# An antibody Fv interface with a PemK/MazF family toxin

The starting design was an antibody Fv modelled against a PemK/MazF family toxin of a type II toxin-antitoxin system.

Starting design: VH: QVQLVQSGAEVKKPGSSVKVSCKASGYTDTKIYMNWVRQAPGQGLEYLGIILSEYNYINYNEKFKGRVTITADKSTSTAYMELSSLRSEDTAVYYCARPLGDTLQSPFNFDVWGQGTMVTVSS VL: DVVMTQSPLSLPVTLGQPASISCRSSQSLLGSNGKNNLYWFQQRPGQSPRRLIYQASNRASGVPDRFSGSGSGTDFTLKISRVEAEDVGVYYCMQGRIGQVTFGQGTKLEIK

Target: MTDSSDLIGTIRTSKFPYYDVREKKMKYKSRPILVINAEKDLIPCDLTVLPISRVTEERHIHEEYDLKVLKSDYPLLNLKENKSYIRTHKVNTVNSNDVANKEMSSLKNTYPDLYSVSIAKVKQFIDGIN

Predicted starting complex, target first:
């Protein structure tokens, strides 16, 4: 497959399991994520990721850590939604087996300044841990 | 038409600090995207750093880390650059400059420049 | 760090004649999006700098079409097809990314 470093800075779809209380069964939801780090040099391994989400409720948008991404401003990201947020305070771990093999786009390569700001905001958020 | 108006010239002693202001005229957006550049007499341009107020993000040229502080006041549409521990080699014209857009595609499109602030450091 | 080197540093030109300024970077400025992260600025005597060119070849708004930029990767050129008196000043190339912005040394254009 690929060296895990090839995933870093890419936007990919990832499957997230959830329990549907109404249907009483496990389901999966796919959403875009930004890969920012990897546990090991080779896949399969765990990846550190940031979710990219529409954030439908305005009150849930974090003024400091949600980075607004308009599709019209960043067309090379291939995002489905017209307005999305890179959620730099919602650091997550996903296994590479749950992440699509084909990248949606490369944030690091196409919009390196937005990538740099995303990484800086993650680090800033982590620095606030006591 | 957006204009950037900077504070007036300053004469400072070595070891002191200077704080230069840059106010956007005709600009009421709460987003302050501002770069700072300086130019010593007879010399070229030297980058100091950037503030992206929407993201609470500040980045400094490594050469000036520890001595430069960039801030913004959204209520007055004003950015500030403070340089501490001044030396004679800090004598320069200090400029603010910004893009007209507010995305991270072109943060270094210096579309608008302030008039410059002369800072003279002498004993 | 990316080093930006301009040549010549001094450029005396006869009015109405062409002028050419070279800028070289120590690293490629060509992004994966096919665009070069290269800017040209003009600073007239006693004035603030003014942006002329972005992405190596695109003229900024209000810049006369006698100014053109070309090049890719590490080698870039600013050309003035016919120098006018108002073109006197210093010209700078620049590359800019968050975390690293560097200017060339400048090229002083003078009328002979």
């Amino acid at each position: 497959m690929t060296d895990s470093s090839d995933l870093i800075g890419t936007i990919r779809t990832s499957k997230f399991p959830y329990y549907d209380v109404r249907e009483k069964k496990m389901k999966y939801k796919s959403r875009p994520i930004l890969v920012i780090n990897a546990e090991k040099d080779l896949i399969p391994c765990d990846l550190t990721v940031l979710p990219i989400s529409r954030v439908t409720e305005e009150r849930h948008i974090h003024e400091e850590y949600d980075l607004k991404v308009l599709k019209s401003d960043y067309p090379l990201l291939n995002l489905k939604e017209n307005k999305s947020y890179i959620r730099t305070h919602k650091v997550n771990t996903v296994n590479s087996n749950d992440v699509a093999n084909k990248e949606m786009s490369s944030l690091k390569n196409t919009y390196p300044d937005l990538y740099s700001v995303s990484i800086a905001k993650v680090k800033q958020f982590i620095d606030g841990i006591n | 038409q957006v204009q950037l108006v900077q504070s007036g010239a300053e004469v400072k002693k070595p070891g002191s600090s200077v704080k230069v202001s840059c106010k956007a005229s005709g600009y009421t957006d709460t987003k302050i995207y501002m770069n700072w550049v300086r130019q010593a007499p007879g010399q070229g341009l030297e980058y100091l750093g950037i503030i992206l107020s929407e993201y609470n993000y500040i980045n400094y040229n490594e050469k000036f880390k520890g001595r430069v502080t960039i801030t913004a006041d959204k209520s007055t549409s004003t950015a500030y650059m403070e340089l501490s521990s001044l030396r004679s080699e800090d004598t320069a014209v200090y400029y603010c400059a910004r893009p007209l857009g507010d995305t991270l595609q072109s943060p270094f499109n210096f579309d608008v420049w302030g008039q410059g602030t002369m800072v003279t450091v002498s004993s | 760090d990316v080093v930006m080197t301009q040549s010549p540093l001094s450029l005396p030109v006869t009015l109405g004649q062409p002028a050419s300024i070279s800028c070289r970077s120590s690293q490629s400025l060509l992004g994966s999006n096919g665009k070069n992260n290269l800017y040209w600025f003009q600073q007239r005597p006693g004035q603030s700098p003014r942006r002329l060119i972005y992405q190596a070849s695109n003229r900024a708004s209000g810049v006369p079409d006698r100014f053109s930029g070309s090049g890719s990767g590490t080698d870039f050129t600013l050309k003035i097809s016919r120098v006018e008196a108002e073109d006197v000043g210093v010209y700078y190339c620049m590359q800019g990314r968050i975390g690293q912005v560097t200017f060339g040394q400048g090229t002083k254009l003078e009328i002979k």

Binder residues carry the prefix H: (heavy) or L: (light), target residues have none, and numbering is sequential along each chain. All structures and changes in binding were computed, not measured.

In CDR-H2, H:Y55, H:N56 and H:Y57 covered E64, L67, V117, A120 and K121. CDR-H3 stretched from D73 and Y74 to the helix bearing D113, while the light chain met that helix and N109. In CDR-H1, H:K31 lay near the similarly charged K68. Each mutant was made from, and compared with, the best design so far, called the incumbent.

## The heavy-chain loops

The first mutant was H:N56Y + H:Q105T. H:N56 had rested against E64, and H:Q105 had touched D73, Y74 and Y111, hydrogen-bonding to the D73 backbone. When binding was examined, the prediction was a gain, and this mutant became the incumbent. The tyrosine hydrogen-bonded to E63, the threonine released D73, and L:R97 reached P112. Either mutation could have been responsible.

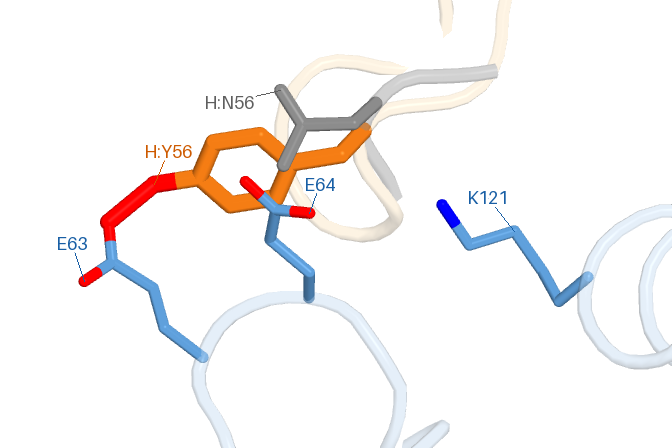
H:N56Y is shown with the old side chain gray, the new one orange, and target residues E63, E64 and K121 blue. Throughout, dashed lines are the polar contacts of just the one model drawn; only those that persist from model to model count as bonds in the text.

H:Y55W replaced a tyrosine that touched L67 and hydrogen-bonded to the K68 backbone and, through its own backbone, to K121. With this mutation included, the binder was expected to underperform the incumbent. Tryptophan contacted L67 and L114 but lost those bonds, suggesting that extra nonpolar surface could not replace them.

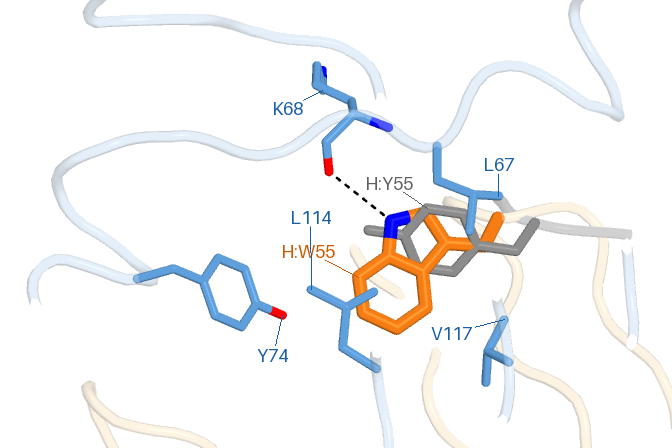
H:Y55W is shown among L67, K68, Y74, L114 and V117.

H:P107F altered a proline lying against D113. Once it was made, the predicted interaction was strengthened, and the mutation was kept. The backbone of H:F107 hydrogen-bonded to D113, plausibly using the amide hydrogen that proline lacks. Elsewhere, H:K31 left K68 for a salt bridge with D73, and H:Y55 bonded to Y74 and touched L114, although H:Y57 lost A120 and H:T103 lost D73.

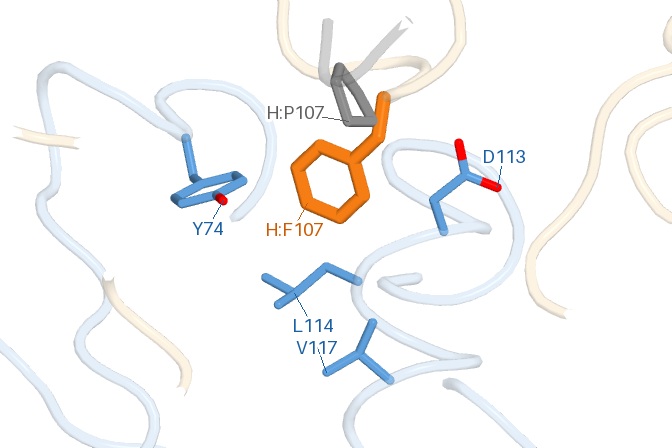
H:P107F is shown beside Y74, D113, L114 and V117.

## CDR-L1 and the heavy-chain contacts

In H:F108Y + L:N33L, the original phenylalanine had touched D113, and the asparagine had hydrogen-bonded to the N109 backbone. The computed result was a loss of binding relative to the incumbent. Tyrosine still met D113, whereas leucine only grazed N109. The missing bond or the added hydroxyl may have mattered, but this pair could not distinguish them.

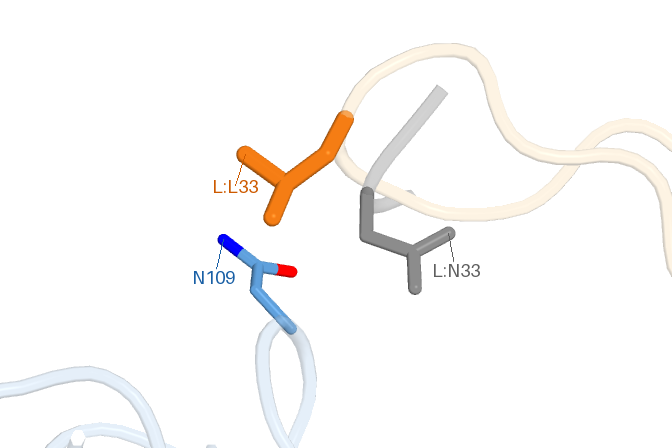
L:N33L is shown near N109, with the old binder laid onto the new pose.

H:Y56N + L:S32N changed a tyrosine lying against E63 and E64 and a serine at the fringe of K108 and N109. The mutant was predicted to track the incumbent closely and was not kept. H:N56 hydrogen-bonded to the E63 backbone, perhaps compensating for the ring, while L:N32 remained peripheral.

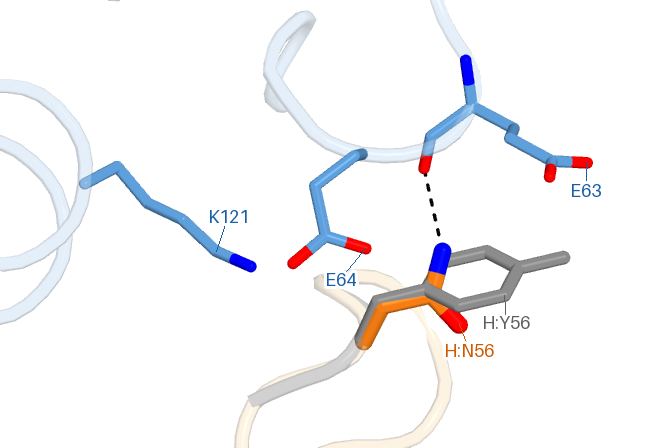
H:Y56N is shown with E63, E64 and K121.

H:L104N + H:T105Y replaced a leucine touching D73 and Y74 and a threonine touching Y111. The modelled interaction was preserved, and the incumbent stayed. Asparagine kept Y74 and bonded to the D73 backbone, while tyrosine met only Y111, so its bulk apparently found little further use.

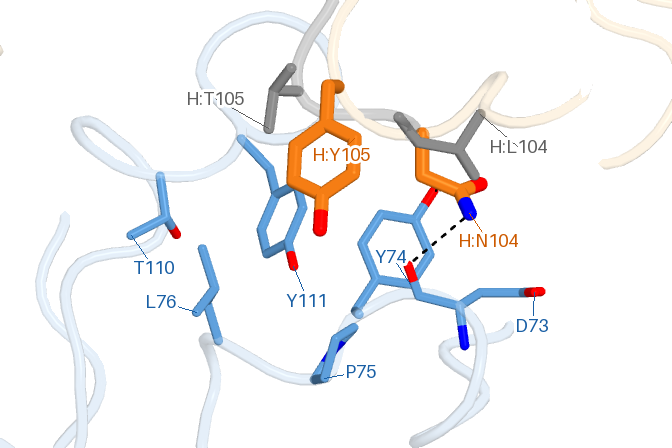
H:L104N + H:T105Y is shown with nearby residues including D73, Y74 and Y111.

H:Y56N + H:F108T removed the rings that lay against E63 and E64 and against D113, respectively. The prediction for binding was a gain, and both mutations were carried forward. H:N56 again bonded to the E63 backbone, H:T108 scarcely reached D113, and L:I98 lost S116 and V117. These contacts did not explain the improvement. The earlier parity of a mutant containing H:Y56N hinted at a role for H:F108T, without isolating it.

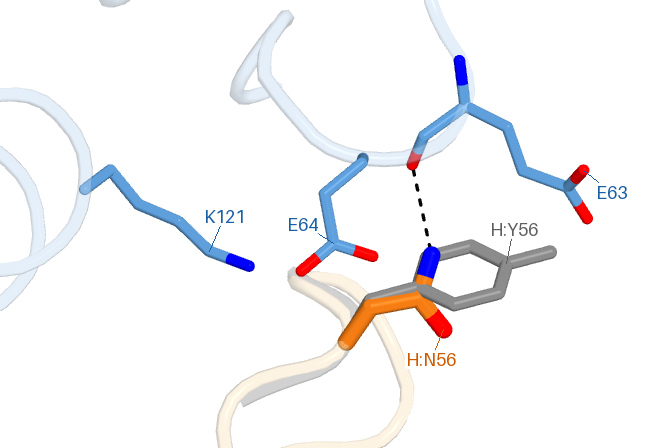
H:Y56N is shown beside E63, E64 and K121.

## Around E63, K68 and Y74

In H:N56G + H:T105H, the asparagine had bonded to the E63 backbone and the threonine had touched Y111. With both mutations, the binder was expected to match the incumbent, which was retained. Glycine lost E63 but kept the bond from its own backbone to K121. Histidine added Y74 and a bond to the D73 backbone, and H:Y57 regained A120, so gains and losses may have cancelled.

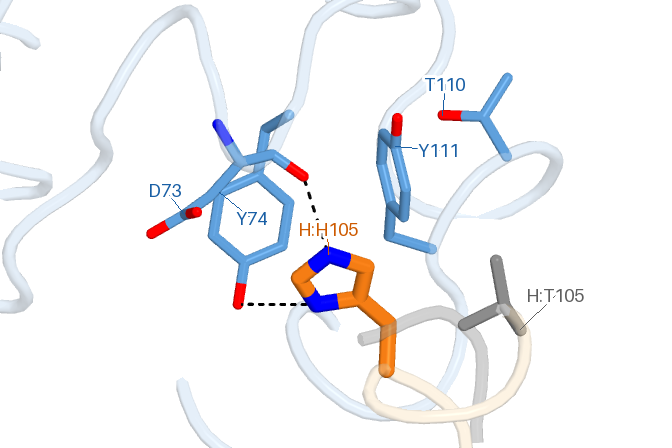
H:T105H is shown with D73, Y74, T110 and Y111.

H:L104V + H:F107Q changed the leucine beside D73 and Y74 and the phenylalanine on D113. Once these mutations were made, the predicted interaction was undermined. Valine kept the leucine's partners and added Y111, and glutamine retained the backbone bond to D113. The contacts thus offered no explanation, although reduced hydrophobic bulk was a possible cause.

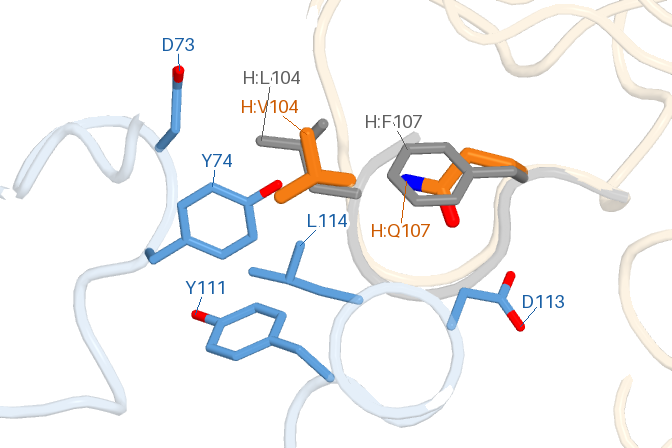
H:L104V + H:F107Q is shown among D73, Y74, Y111, D113 and L114.

H:E54D shortened a glutamate that formed a salt bridge with K68. Computed binding was at parity with the incumbent, which remained in place. Aspartate made no lasting contact with the target, implying that the bridge contributed little, as is common for ion pairs exposed to water.

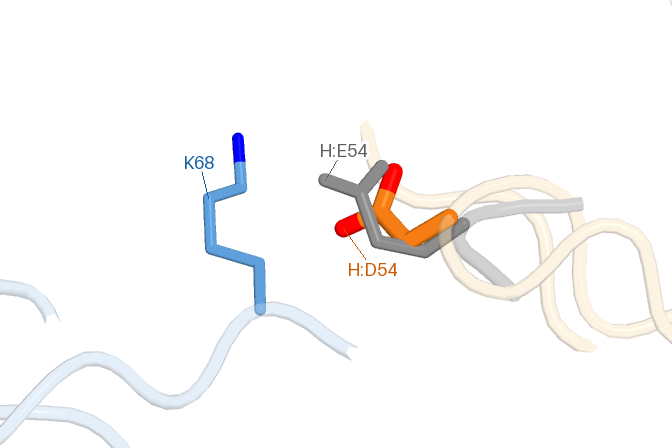
H:E54D is shown with K68.

## The D113 helix and its neighbours

H:T105Q + H:F107P restored the starting residues where threonine touched Y111 and phenylalanine bonded to D113. This binder was predicted to fall far short of the incumbent. Glutamine found no stable partner, and proline lost the backbone bond. H:L104 also left D73 and Y74, and L:N33 lost its bond to N109, suggesting a disturbance that spread beyond the mutated sites.

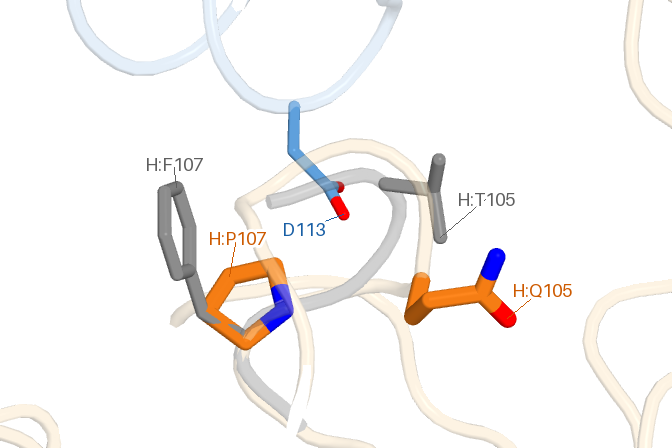
H:T105Q + H:F107P is shown near D113, with the old binder laid onto the new pose.

H:Y55E replaced a tyrosine that lay against L67 and L114 and hydrogen-bonded to K68, Y74 and K121. With this change, the modelled interaction was weakened. Glutamate made only glancing contacts, probably because a flexible, charged side chain suited this partly nonpolar site poorly.

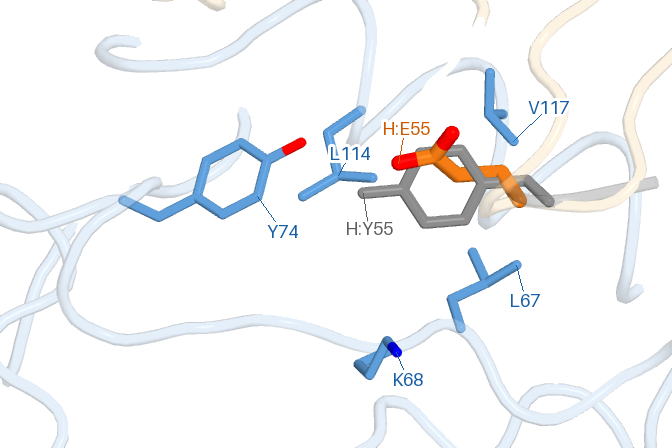
H:Y55E is shown among L67, K68, Y74, L114 and V117.

H:F107P, made alone, changed the residue whose backbone bonded to D113. The predicted result was a large loss of binding. Proline still touched D113 but could not donate that bond, and the pose shifted. The salt bridges of H:K31 and H:E54 disappeared, as did the bond from H:Y55 to Y74. New contacts from H:Y57 to A120 and L:I98 to D113 did not compensate. This position therefore appeared to govern how the whole Fv sat.

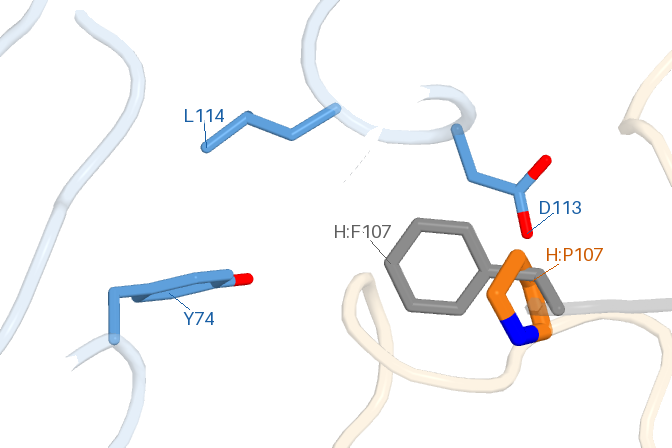
H:F107P is shown with Y74, D113 and L114.

## The light-chain edge

In H:T105H + L:S32Q, the threonine had touched Y111 and the serine had hydrogen-bonded to N109. The mutant was expected to bind much like the incumbent and was not adopted. Histidine added Y74, glutamine moved to K108, and H:F107 reached V117. These gains may have been offset as H:L104 left D73 and Y74 and H:Y55 lost its bond to K68.

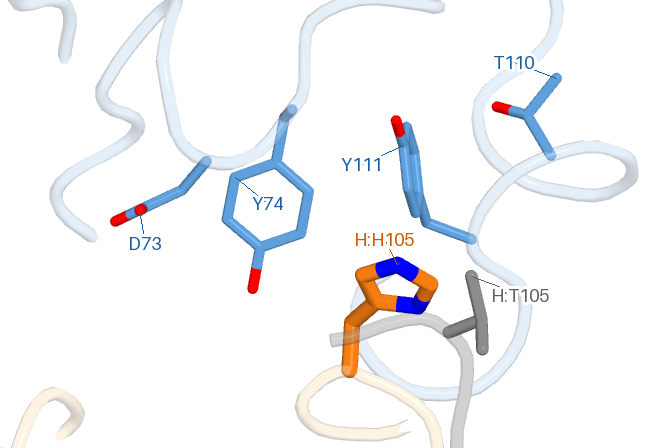
H:T105H is shown beside D73, Y74, T110 and Y111.

L:N33L + L:I98L altered the asparagine bonded to the N109 backbone and the isoleucine against D113. The predicted interaction was preserved, leaving the incumbent unchanged. Each leucine kept its predecessor's partner, though the hydrogen bond vanished. That bond seemed dispensable, casting suspicion on H:F108Y in the earlier pairing with L:N33L.

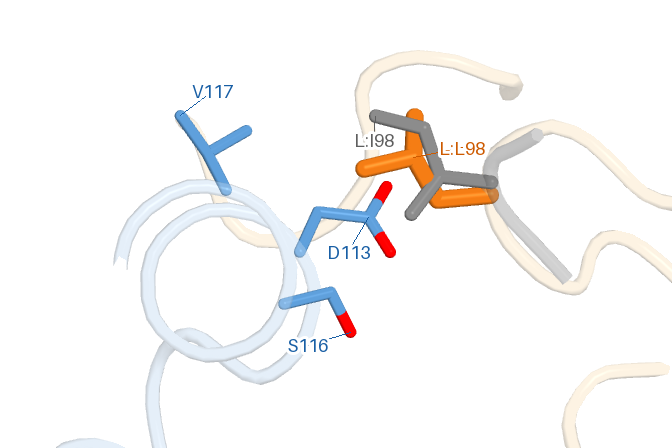
L:I98L is shown with D113, S116 and V117.

## The acidic residues E64 and D113

H:N56D + H:F107L replaced the asparagine bonded to E63 and K121 and the phenylalanine on D113. Examination of binding gave a predicted loss against the incumbent. The backbone bonds to K121 and D113 survived, but aspartate placed a negative charge near E64. Repulsion, removal of the aromatic ring, or both could have been the cause.

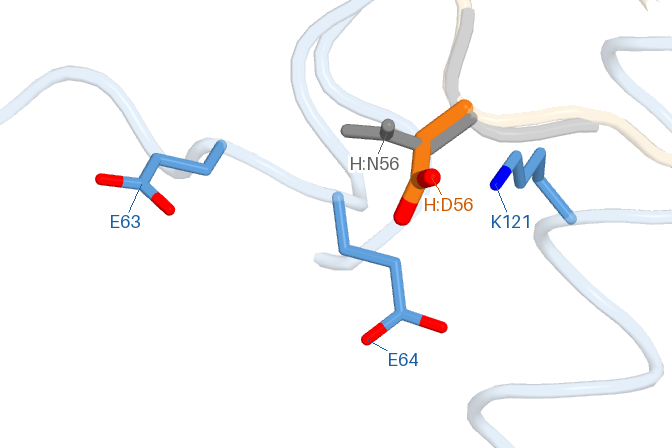
H:N56D is shown with E63, E64 and K121.

H:F107W enlarged the aromatic residue resting on D113. With tryptophan included, the binder was predicted to track the incumbent closely, and it did not replace it. The backbone bond persisted and contact extended to L114 and V117, suggesting room for a larger ring but little benefit from it.

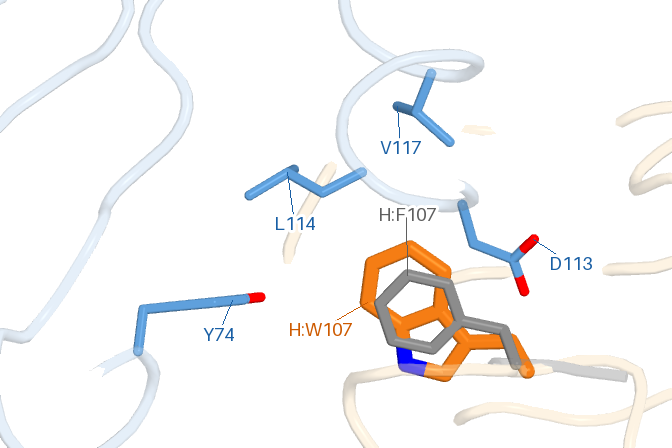
H:F107W is shown among Y74, D113, L114 and V117.

## The interface as a whole

The best design carried H:Q105T + H:P107F + H:F108T, with H:N56 restored. Its predicted binding was far better than that of the starting design, and its interface was modelled with confidence.

Final design: VH: QVQLVQSGAEVKKPGSSVKVSCKASGYTDTKIYMNWVRQAPGQGLEYLGIILSEYNYINYNEKFKGRVTITADKSTSTAYMELSSLRSEDTAVYYCARPLGDTLTSFTNFDVWGQGTMVTVSS VL: DVVMTQSPLSLPVTLGQPASISCRSSQSLLGSNGKNNLYWFQQRPGQSPRRLIYQASNRASGVPDRFSGSGSGTDFTLKISRVEAEDVGVYYCMQGRIGQVTFGQGTKLEIK

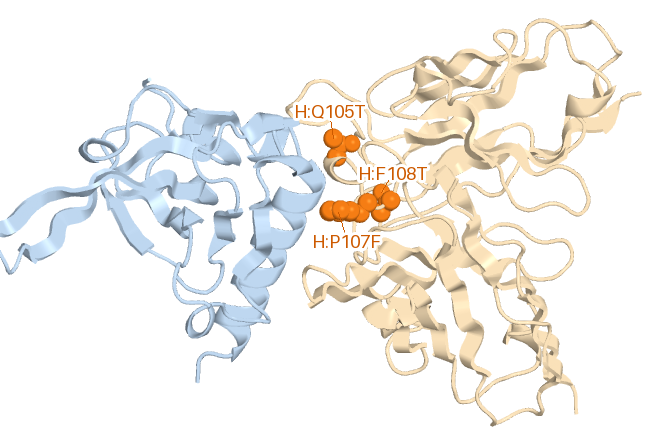
The final complex is shown with the target pale blue, the binder pale orange, and side chains that differ from the start as orange spheres.

The predictions favored an interface carried by H:107 and H:55. At H:107, they preferred phenylalanine or tryptophan, with a backbone able to hydrogen-bond to D113. Glutamine and leucine kept that bond but appeared only in double mutants that fared worse, so the need for a ring remained an inference. At H:55, they preferred tyrosine, which combined nonpolar contact with L67 and L114 and hydrogen bonds to Y74 and the K68 backbone.

Threonine at H:105 and H:108 and an uncharged residue at H:56 were also favored, though only on the evidence of paired mutations, and H:105 accepted histidine or tyrosine as well. H:54 and the tested light-chain positions tolerated some change. Above all, the predictions argued against proline at H:107, then against tryptophan or glutamate at H:55 and, more tentatively, against tyrosine at H:108 or a negative charge at H:56, beside E63 and E64.